The target is a bacterial type II toxin-antitoxin system MqsA family antitoxin.

Target sequence: MHKVQCNYCAGEAFESRQVPYLYEHEGKYLLVPNMPVEVCARCGMEYYDGKTLEETERHFDAIHRHEESPDSMLEVPVKKTAAMA

Starting antibody Fv, with VH and VL each numbered sequentially: VH: EVQLVESGGALVQPGRSLRLSCAASGFTFGDYLMHWVRQAPGKGLEWVSGINPDSDRVGYADSVKGRFTISRDNAKNSLYLQVNSLRAEDTALYYCVKDYLLGDDGDDDEEDIDYWGQGTLVTVSS VL: DIVMTQFPLSLPVTPGEPASISCRSSQSLLDSSGNNLLDWYLQKPGQSPQLLIYLASNRASGVPDRFSGSGSGTDFTLKISRVEAEDVGVYYCMQFFSRYTFGQGTRLEIK

A model of the two together, with the target as the first chain:
């Protein structure tokens, strides 16, 4: 029988949410805007599913090898801050 | 006796990636929560990530989310950490850690202690 | 996150004398089952951390009787009744009530 407890605080109540997740590898990115997470109601720890993370990596690789099309592309403004002396 | 042997640490430039590995023996690897904990030179300990036996509850410190990916292969008794987009502040000795379990099912398996490997050093330098 | 604060950060001790290290958390670590979710670790020079005390007061296997832990809620203490040369190193408290957070460490040295 599987334990239904939080790994870190032993809480037993979880809330399903979707959160933005920005995967980074070698200066390239993939945004997953609807990453499913389970959140411990007691301590707030966010839990990811390992299979979903593996799928994200596969999509990242396929998209950046031009073997798969992304659902959309975002243009993100970049503004550097002044360097500290 | 429990043994945890980390490997894969190296000197790399910022923005590069490494794959850290931990070979486990001396216990039923697939039964235990596993962690990566790091220690910057001359600094204290920082939890990085943890993974439960079934890999369906994976946690990350906020500083590494999206850049680091923990995984395990229970058939090979191995824990992994893919460390992407490395930054200078990721420079540390990375420890593989076997947890002990606390639970309301009253189960304190075997000895109630954790075990730490020797660590693998990641140095991020421009 | 729960902040763990240790006192003192540096602890020079004469061999054979007692030592005491305090750890304070920013919130209670007492769970609904009555356990204080706090561990103590020792990192000897050049070694990996090793567990000394779990659940605030229980000695880990192989830890000498001269080590004891006490406290509840937010205030915890590690005591060494008679310091030996092999006790040199950095002592960390760690909470696992909410994620994992370590104290800054207390360096115990022989003076």
């Amino acid at each position: 029988m599987h334990k239904v407890q939080c790994n870190y605080c032993a809480g037993e109540a979880f809330e399903s949410r979707q959160v933005p997740y920005l995967y980074e590898h070698e200066g390239k990115y993939l945004l997953v805007p609807n990453m499913p997470v389970e959140v411990c109601a007691r301590c707030g720890m966010e839990y990811y599913d390992g299979k979903t993370l593996e799928e994200t990596e596969r999509h990242f690789d396929a998209i950046h090898r031009h073997e798969e099309s992304p659902d959309s592309m975002l243009e993100v403004p970049v503004k550097k801050t002044a360097a500290m002396a | 006796e429990v043994q945890l042997v980390e490997s894969g640490g190296a000197l790399v430039q910022p923005g590069r990636s490494l794959r850290l590995s931990c070979a486990a023996s001396g216990f039923t690897f697939g039964d235990y929560l596993m962690h990566w904990v790091r220690q910057a030179p001359g600094k204290g300990l920082e939890w990085v990530s943890g993974i439960n036996p079934d890999s369906d509850r994976v946690g990350y410190a906020d500083s590494v989310k999206g850049r680091f990916t923990i995984s395990r292969d229970n058939a090979k008794n191995s824990l992994y950490l893919q460390v992407n987009s490395l930054r200078a502040e990721d420079t540390a000795l990375y420890y593989c850690v076997k947890d002990y379990l606390l639970g309301d099912d009253g189960d304190d398996d075997e000895e109630d202690i954790d075990y730490w490997g020797q660590g693998t050093l990641v140095t991020v330098s421009s | 996150d729960i902040v763990m604060t240790q006192f003192p950060l540096s602890l020079p001790v004469t061999p054979g004398e007692p030592a005491s290290i305090s750890c304070r958390s920013s919130q209670s670590l007492l769970d609904s089952s009555g356990n204080n979710l706090l561990d103590w670790y020792l990192q000897k020079p050049g070694q990996s951390p090793q567990l000394l005390i779990y659940l605030a007061s229980n000695r880990a296997s192989g830890v000498p009787d001269r080590f004891s832990g006490s406290g509840s809620g937010t205030d915890f203490t590690l005591k060494i009744s008679r310091v030996e040369a092999e006790d040199v190193g950095v002592y960390y408290c760690m909470q696992f009530f909410s994620r994992y957070t370590f104290g800054q460490g207390t360096r115990l040295e022989i003076k």

All structures and binding outcomes here are a model's predictions, not experimental measurements.

## Variant 1: VH 54 and 58

VH Asp54Thr + Val58Ala gives a predicted loss. In CDR-H2, VH Ala58 keeps the backbone hydrogen bond to target Tyr48 but loses valine's packing against Tyr48 and Leu53. VH 54 makes no stable contact either way, so the shortened hydrophobic side chain is the likelier cause.

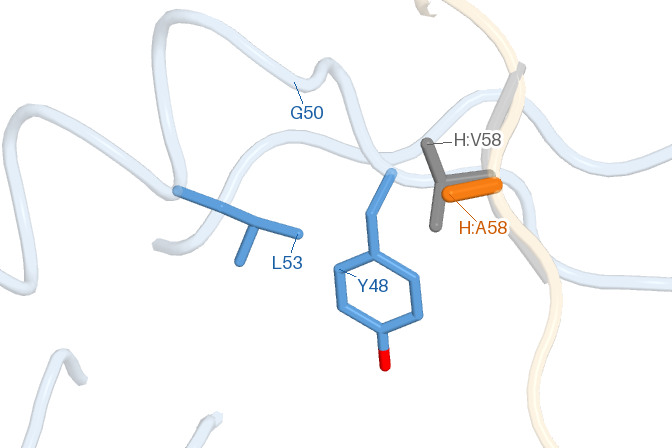
VH Val58Ala beside target Tyr48 and Leu53, with the old side chain gray, the new one orange and the target blue. In every panel, a dashed line is a polar contact in that particular model; the text goes by what most predictions agree on, which may be fewer bonds.

## Variant 2: VH 50 and 57

VH Gly50Asp + Arg57Thr is far less likely to bind, by the model. VH Arg57 originally lies against target Phe14 and Tyr47, while VH Gly50 has no lasting contact. The variant cannot be placed reliably, leaving its new contacts unknown.

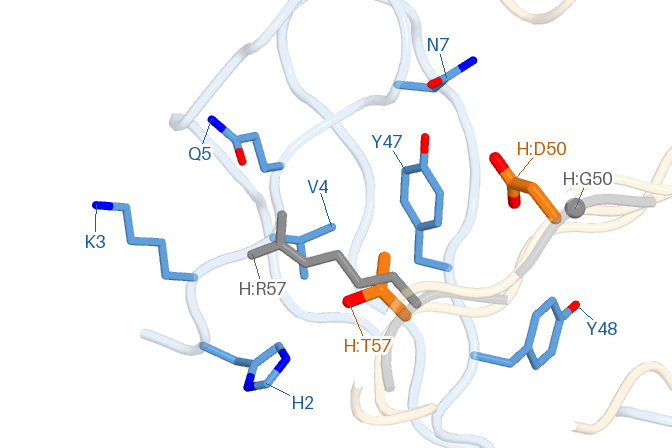
VH Gly50Asp + Arg57Thr near target Asn7, Tyr47 and Tyr48.

## Variant 3: VL 32 and 96

VL Ser32Gly + Phe96Leu leaves the prediction essentially unchanged. VL 32 only grazes target Arg42 before and after, and VL Leu96 adds just a glancing contact with target Tyr8.

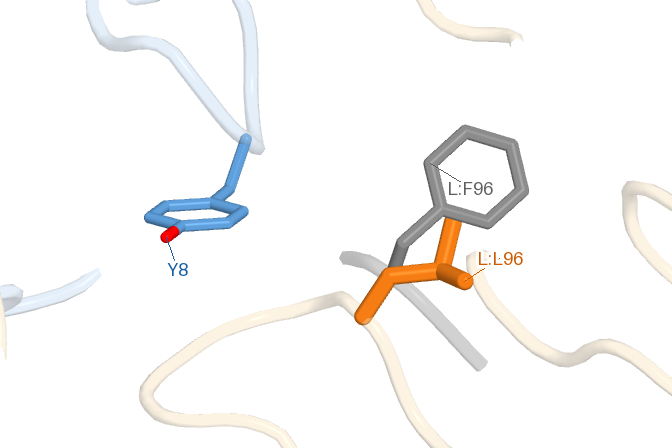
VL Phe96Leu near target Tyr8.

## Variant 4: VH 52 and VL 100

A predicted loss follows VH Asn52Arg + VL Tyr100Leu. VH Arg52 presses against target Asn7, which asparagine only brushed, and VL Leu100 gains packing on target Tyr8. These added contacts do not explain the decline.

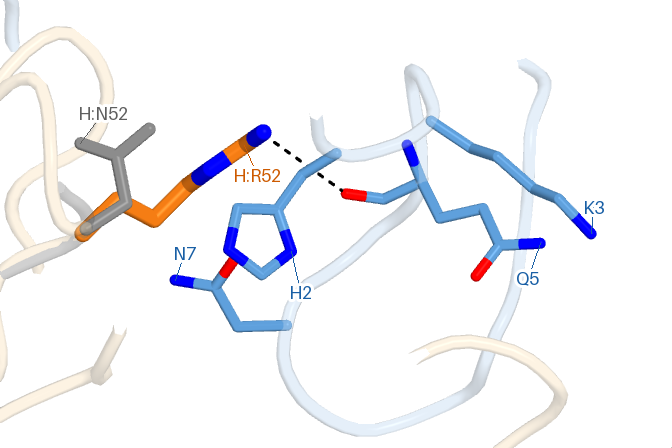
VH Asn52Arg near target Gln5 and Asn7.

## Variant 5: VH 104 and 105

VH Asp104Tyr + Asp105Thr makes no appreciable predicted difference. The edits remove two negative charges from CDR-H3, but neither position engages the target steadily before or after.

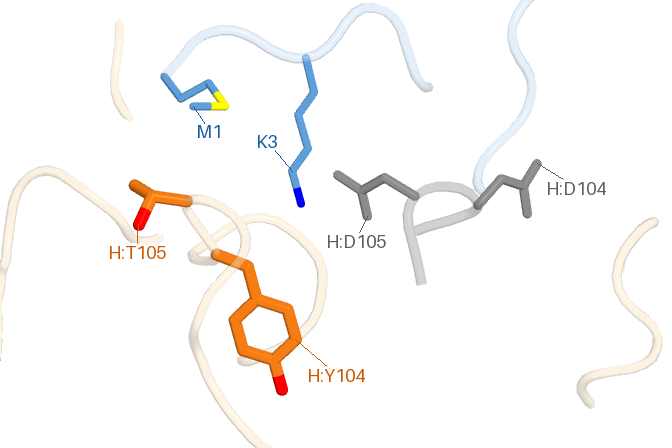
VH Asp104Tyr + Asp105Thr near target Met1 and Lys3, with the old binder overlaid on the new pose.

## Variant 6: VH 101 and VL 97

With VH Leu101Thr + VL Phe97Leu, predicted binding holds level. VH 101 loses a faint contact with target Lys3, and VL 97 trades packing on target Arg42 for light touches on Tyr8 and Cys43. The aromatic ring appears dispensable here.

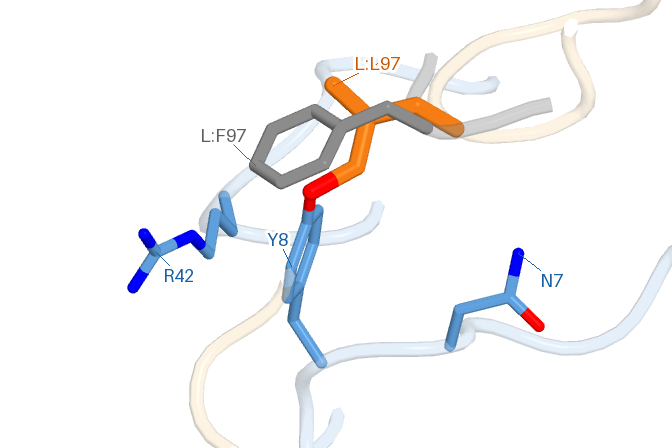
VL Phe97Leu near target Tyr8 and Arg42.

## Variant 7: VH 50 and 56

VH Gly50Tyr + Asp56Leu brings a large predicted loss. The original VH Asp56 skims target Tyr48, Asp49 and Gly50, but the variant has no dependable pose to compare. Both replacements of VH Gly50 accompany such a result, suggesting little room for a side chain, though neither is tested alone.

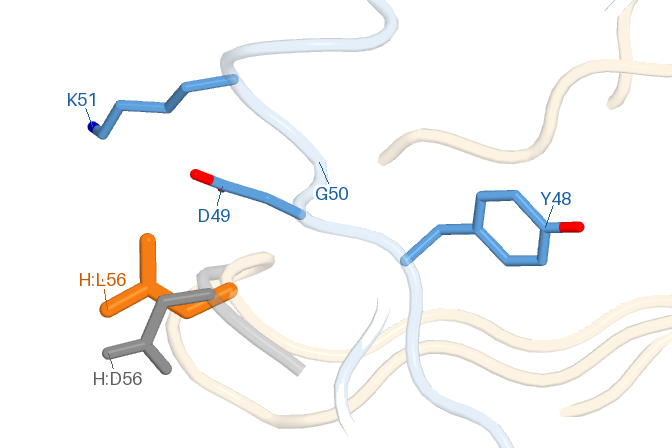
VH Asp56Leu near target Tyr48, Asp49 and Gly50.

## Variant 8: VH 58 and 102

VH Val58Ile + Leu102Phe is more likely to bind, by the model, and becomes the best design so far. VH Ile58 retains valine's backbone bond and its packing against target Tyr48 and Leu53, with an extra carbon that may fill this hydrophobic patch better. VH 102 moves from grazing target Lys3 to resting on Asn7, and VH Ser85 gains a hydrogen bond to target Glu24.

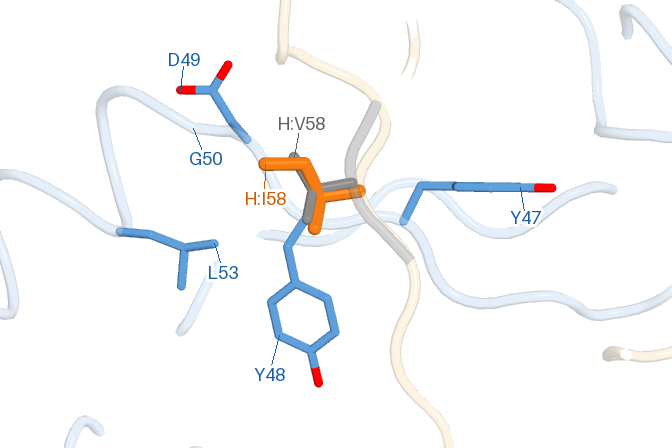
VH Val58Ile beside target Tyr48 and Leu53.

## Variant 9: VH 99 and 102

VH Asp99Thr + Phe102Glu is predicted to match the best design so far, which stays in place. VH 102 gives up target Asn7 for a marginal contact with Gln5, while VH 99 remains disengaged. This hints that the preceding gain owes more to VH Ile58 than to the phenylalanine.

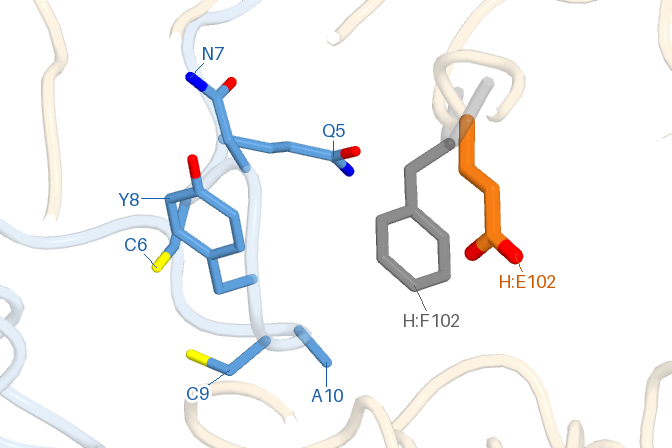
VH Phe102Glu near target Gln5 and Asn7.

## Variant 10: VH 103 and VL 96

The model finds little change with VH Gly103Ala + VL Phe96Tyr. VH 103 stops brushing target Gln5, and VL 96, previously grazing target Tyr8 and Cys9, now grazes only Tyr8. The added hydroxyl finds no hydrogen-bond partner on the target.

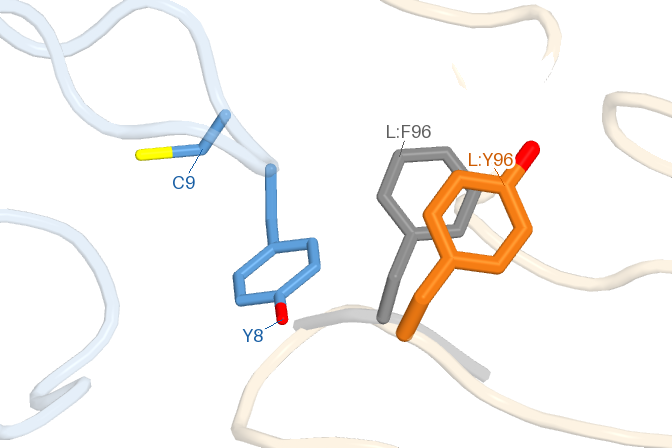
VL Phe96Tyr near target Tyr8 and Cys9.

## Variant 11: VH 58 and VL 97

VH Ile58Val + VL Phe97Leu produces a predicted loss. VH Val58 still contacts target Tyr48 and Leu53, while the faint contacts of VL 97 shift from target Arg42 and Cys43 to Tyr8 and Cys9. Since the VL edit is tolerated in variant 6, the loss probably reflects valine's smaller surface.

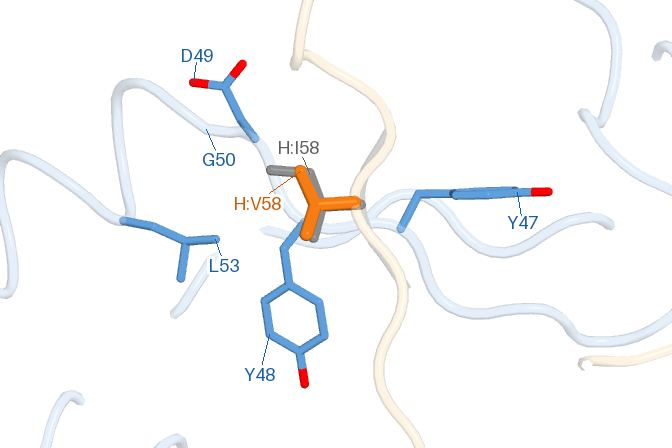
VH Ile58Val beside target Tyr48 and Leu53.

## Variant 12: VH 56 and VL 97

By the model, VH Asp56Pro + VL Phe97Leu is much less likely to bind. Both positions go from marginal contacts to backbone hydrogen bonds, with target Gly50 and Cys9 respectively. However, VH Ser55 loses its own bond to target Gly50, VH Ile58 stops packing on target Tyr48, and VL Ser98 loses its bond to target Cys43. Proline's rigid ring may distort CDR-H2.

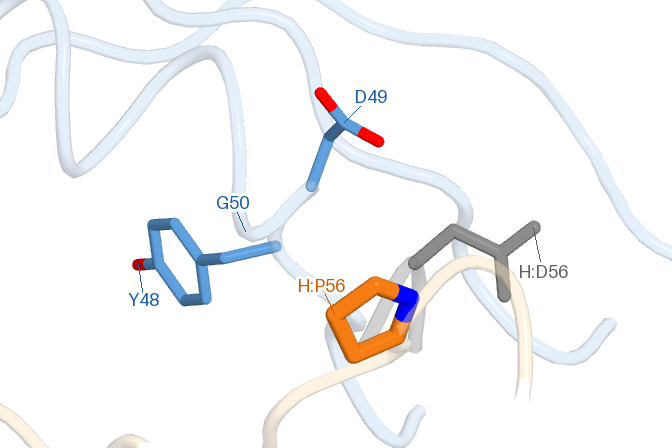
VH Asp56Pro near target Tyr48, Asp49 and Gly50.

## Variant 13: VL 37 and 97

VL Leu37Phe + Phe97Leu is neutral in the prediction. VL Phe37 reaches target Tyr8, where leucine had no stable contact, and VL 97 remains peripheral, brushing target Tyr8 and Cys43. The added aromatic packing brings no evident benefit.

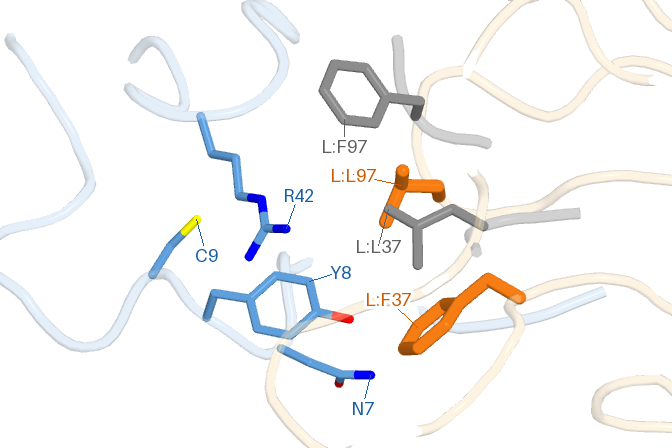
VL Leu37Phe + Phe97Leu near target Tyr8, Cys9 and Arg42.

## Variant 14: VH 57 and 58

For VH Arg57Thr + Ile58Leu, the predicted loss is large. Beforehand, VH Arg57 lies against target Val4 and Tyr47, and VH Ile58 against target Tyr48 and Leu53; afterwards, no pose is trustworthy. Threonine, also present in variant 2, may be too short to cover Tyr47, but leucine's different branching could contribute.

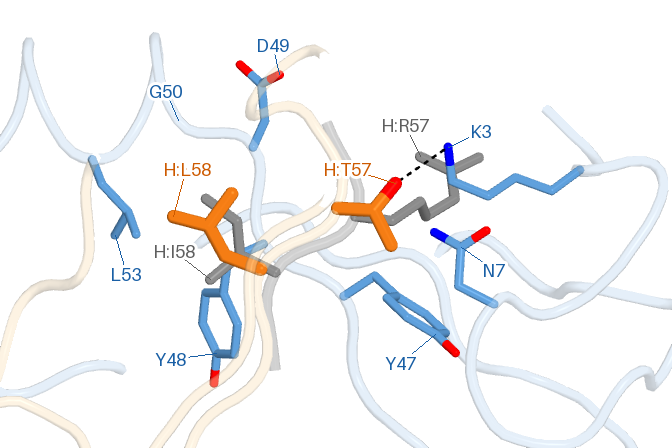
VH Arg57Thr + Ile58Leu near target Tyr47, Tyr48 and Leu53.

## Variant 15: VH 56 and 59

VH Asp56Glu + Gly59Tyr makes binding less likely, by the model. VH 56 still only skims the target. VH Tyr59 packs against target Tyr8, Met45 and Tyr47, where glycine made only faint contacts, but VH Leu33 loses target Asn7 and VH Trp47 loses target Met45. The bulky ring may displace existing packing.

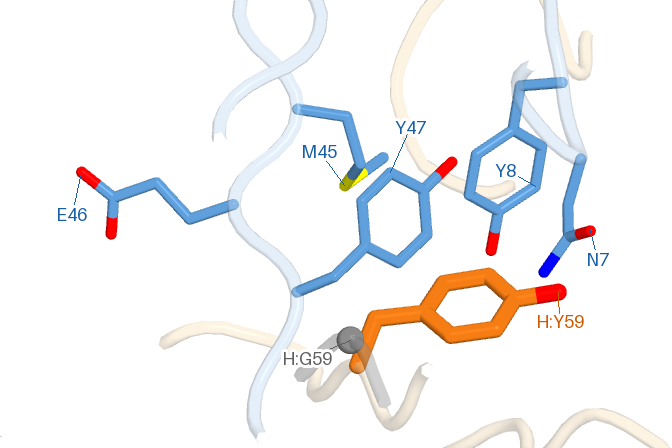
VH Gly59Tyr near target Tyr8, Met45 and Tyr47.

## Variant 16: VH 101 and VL 99

VH Leu101Asp + VL Arg99Ser yields a predicted gain, and both edits enter the best design so far. VL Ser99 touches target Met45 as arginine did, and VH 101 has no steady contact either way. Elsewhere, VH Asp99 meets target Met1, and VL Asp39 and Phe96 engage target His2, while contacts from VH Ser85 and VL Tyr100 lapse. Removing a long, charged side chain beside methionine may help, but the edited positions' contacts do not establish a cause.

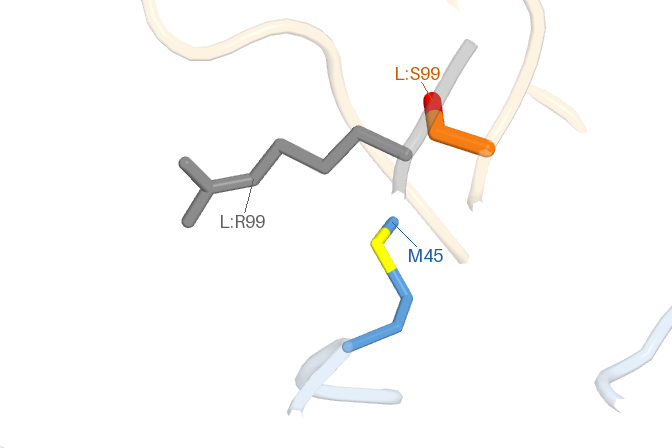
VL Arg99Ser beside target Met45.

## Variant 17: VH 57 and VL 96

VH Arg57Leu + VL Phe96Gln is a predicted gain and is carried forward. VH Leu57 preserves packing on target Phe14 and Tyr47 and adds a backbone hydrogen bond to Asn7. Leucine plausibly covers these rings without the cost of partly burying a charge. VL 96 leaves target His2 and grazes Tyr8 and Cys9. As the pose shifts, other contacts with target Met1 and His2 disappear, while VH His35 gains target Tyr8, VL Phe97 gains target Cys9, and VH Ser85 regains its bond to target Glu24. Neither edit can be credited alone.

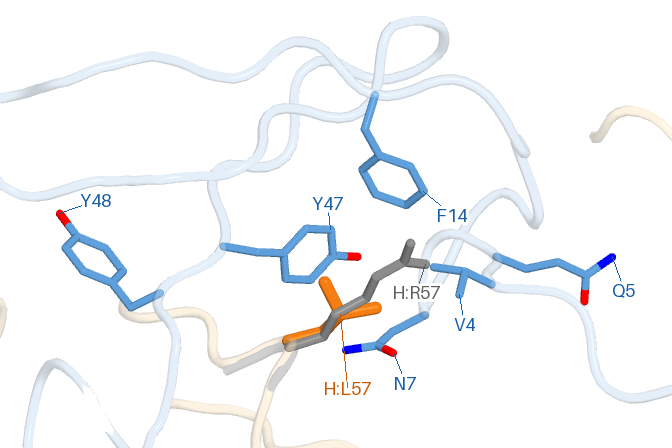
VH Arg57Leu near target Asn7, Phe14 and Tyr47.

## What the predictions favor

The best design overall is variant 17, carrying VH Arg57Leu + Val58Ile + Leu101Asp + Leu102Phe and VL Phe96Gln + Arg99Ser. By the model, it is far more likely to bind than the starting design, and its interface is confidently placed.

Final sequence: VH: EVQLVESGGALVQPGRSLRLSCAASGFTFGDYLMHWVRQAPGKGLEWVSGINPDSDLIGYADSVKGRFTISRDNAKNSLYLQVNSLRAEDTALYYCVKDYDFGDDGDDDEEDIDYWGQGTLVTVSS VL: DIVMTQFPLSLPVTPGEPASISCRSSQSLLDSSGNNLLDWYLQKPGQSPQLLIYLASNRASGVPDRFSGSGSGTDFTLKISRVEAEDVGVYYCMQQFSSYTFGQGTRLEIK

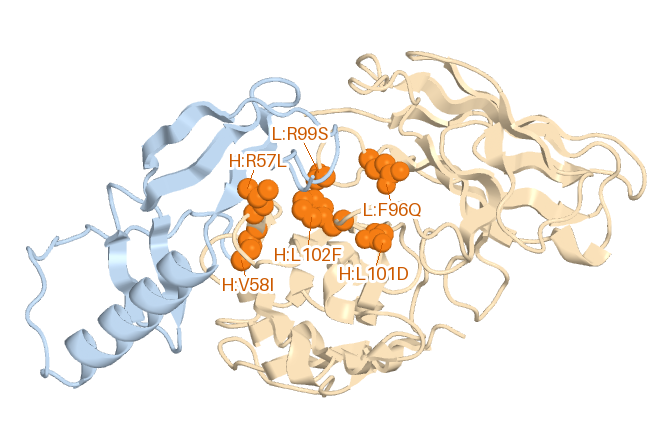
The final complex, with the target pale blue, the binder pale orange and side chains that differ from the start as orange spheres.

The predictions favor a CDR-H2 that pairs its backbone with the target, VH 55 with Gly50 and VH 58 with Tyr48, and lays hydrophobic side chains on either side. Isoleucine at VH 58 has the clearest support, sharing target Tyr48 and Leu53 with VH Tyr60. Leucine at VH 57 appears to suit target Phe14 and Tyr47.

The VH framework supplies polar contacts, none tested by an edit: Lys65 forms a salt bridge with target Glu46, Gly66 and Ser85 bond to target Glu24, and Ser17 and Asn84 to target His25. VH Trp47 and a small serine at VL 99 meet target Met45, VL Ser98 bonds to the backbone of target Cys43, and VH His35 and VL Tyr100 contact target Tyr8. The tested CDR-H3 positions and VL 96 and 97 appear permissive.

Although all edits come in pairs, the predictions argue against replacing VH Gly50 or Asp56, placing threonine at VH 57, shrinking VH 58 or adding bulk at VH 59. They favor keeping the backbone pairing and its hydrophobic packing intact over simply adding contacts.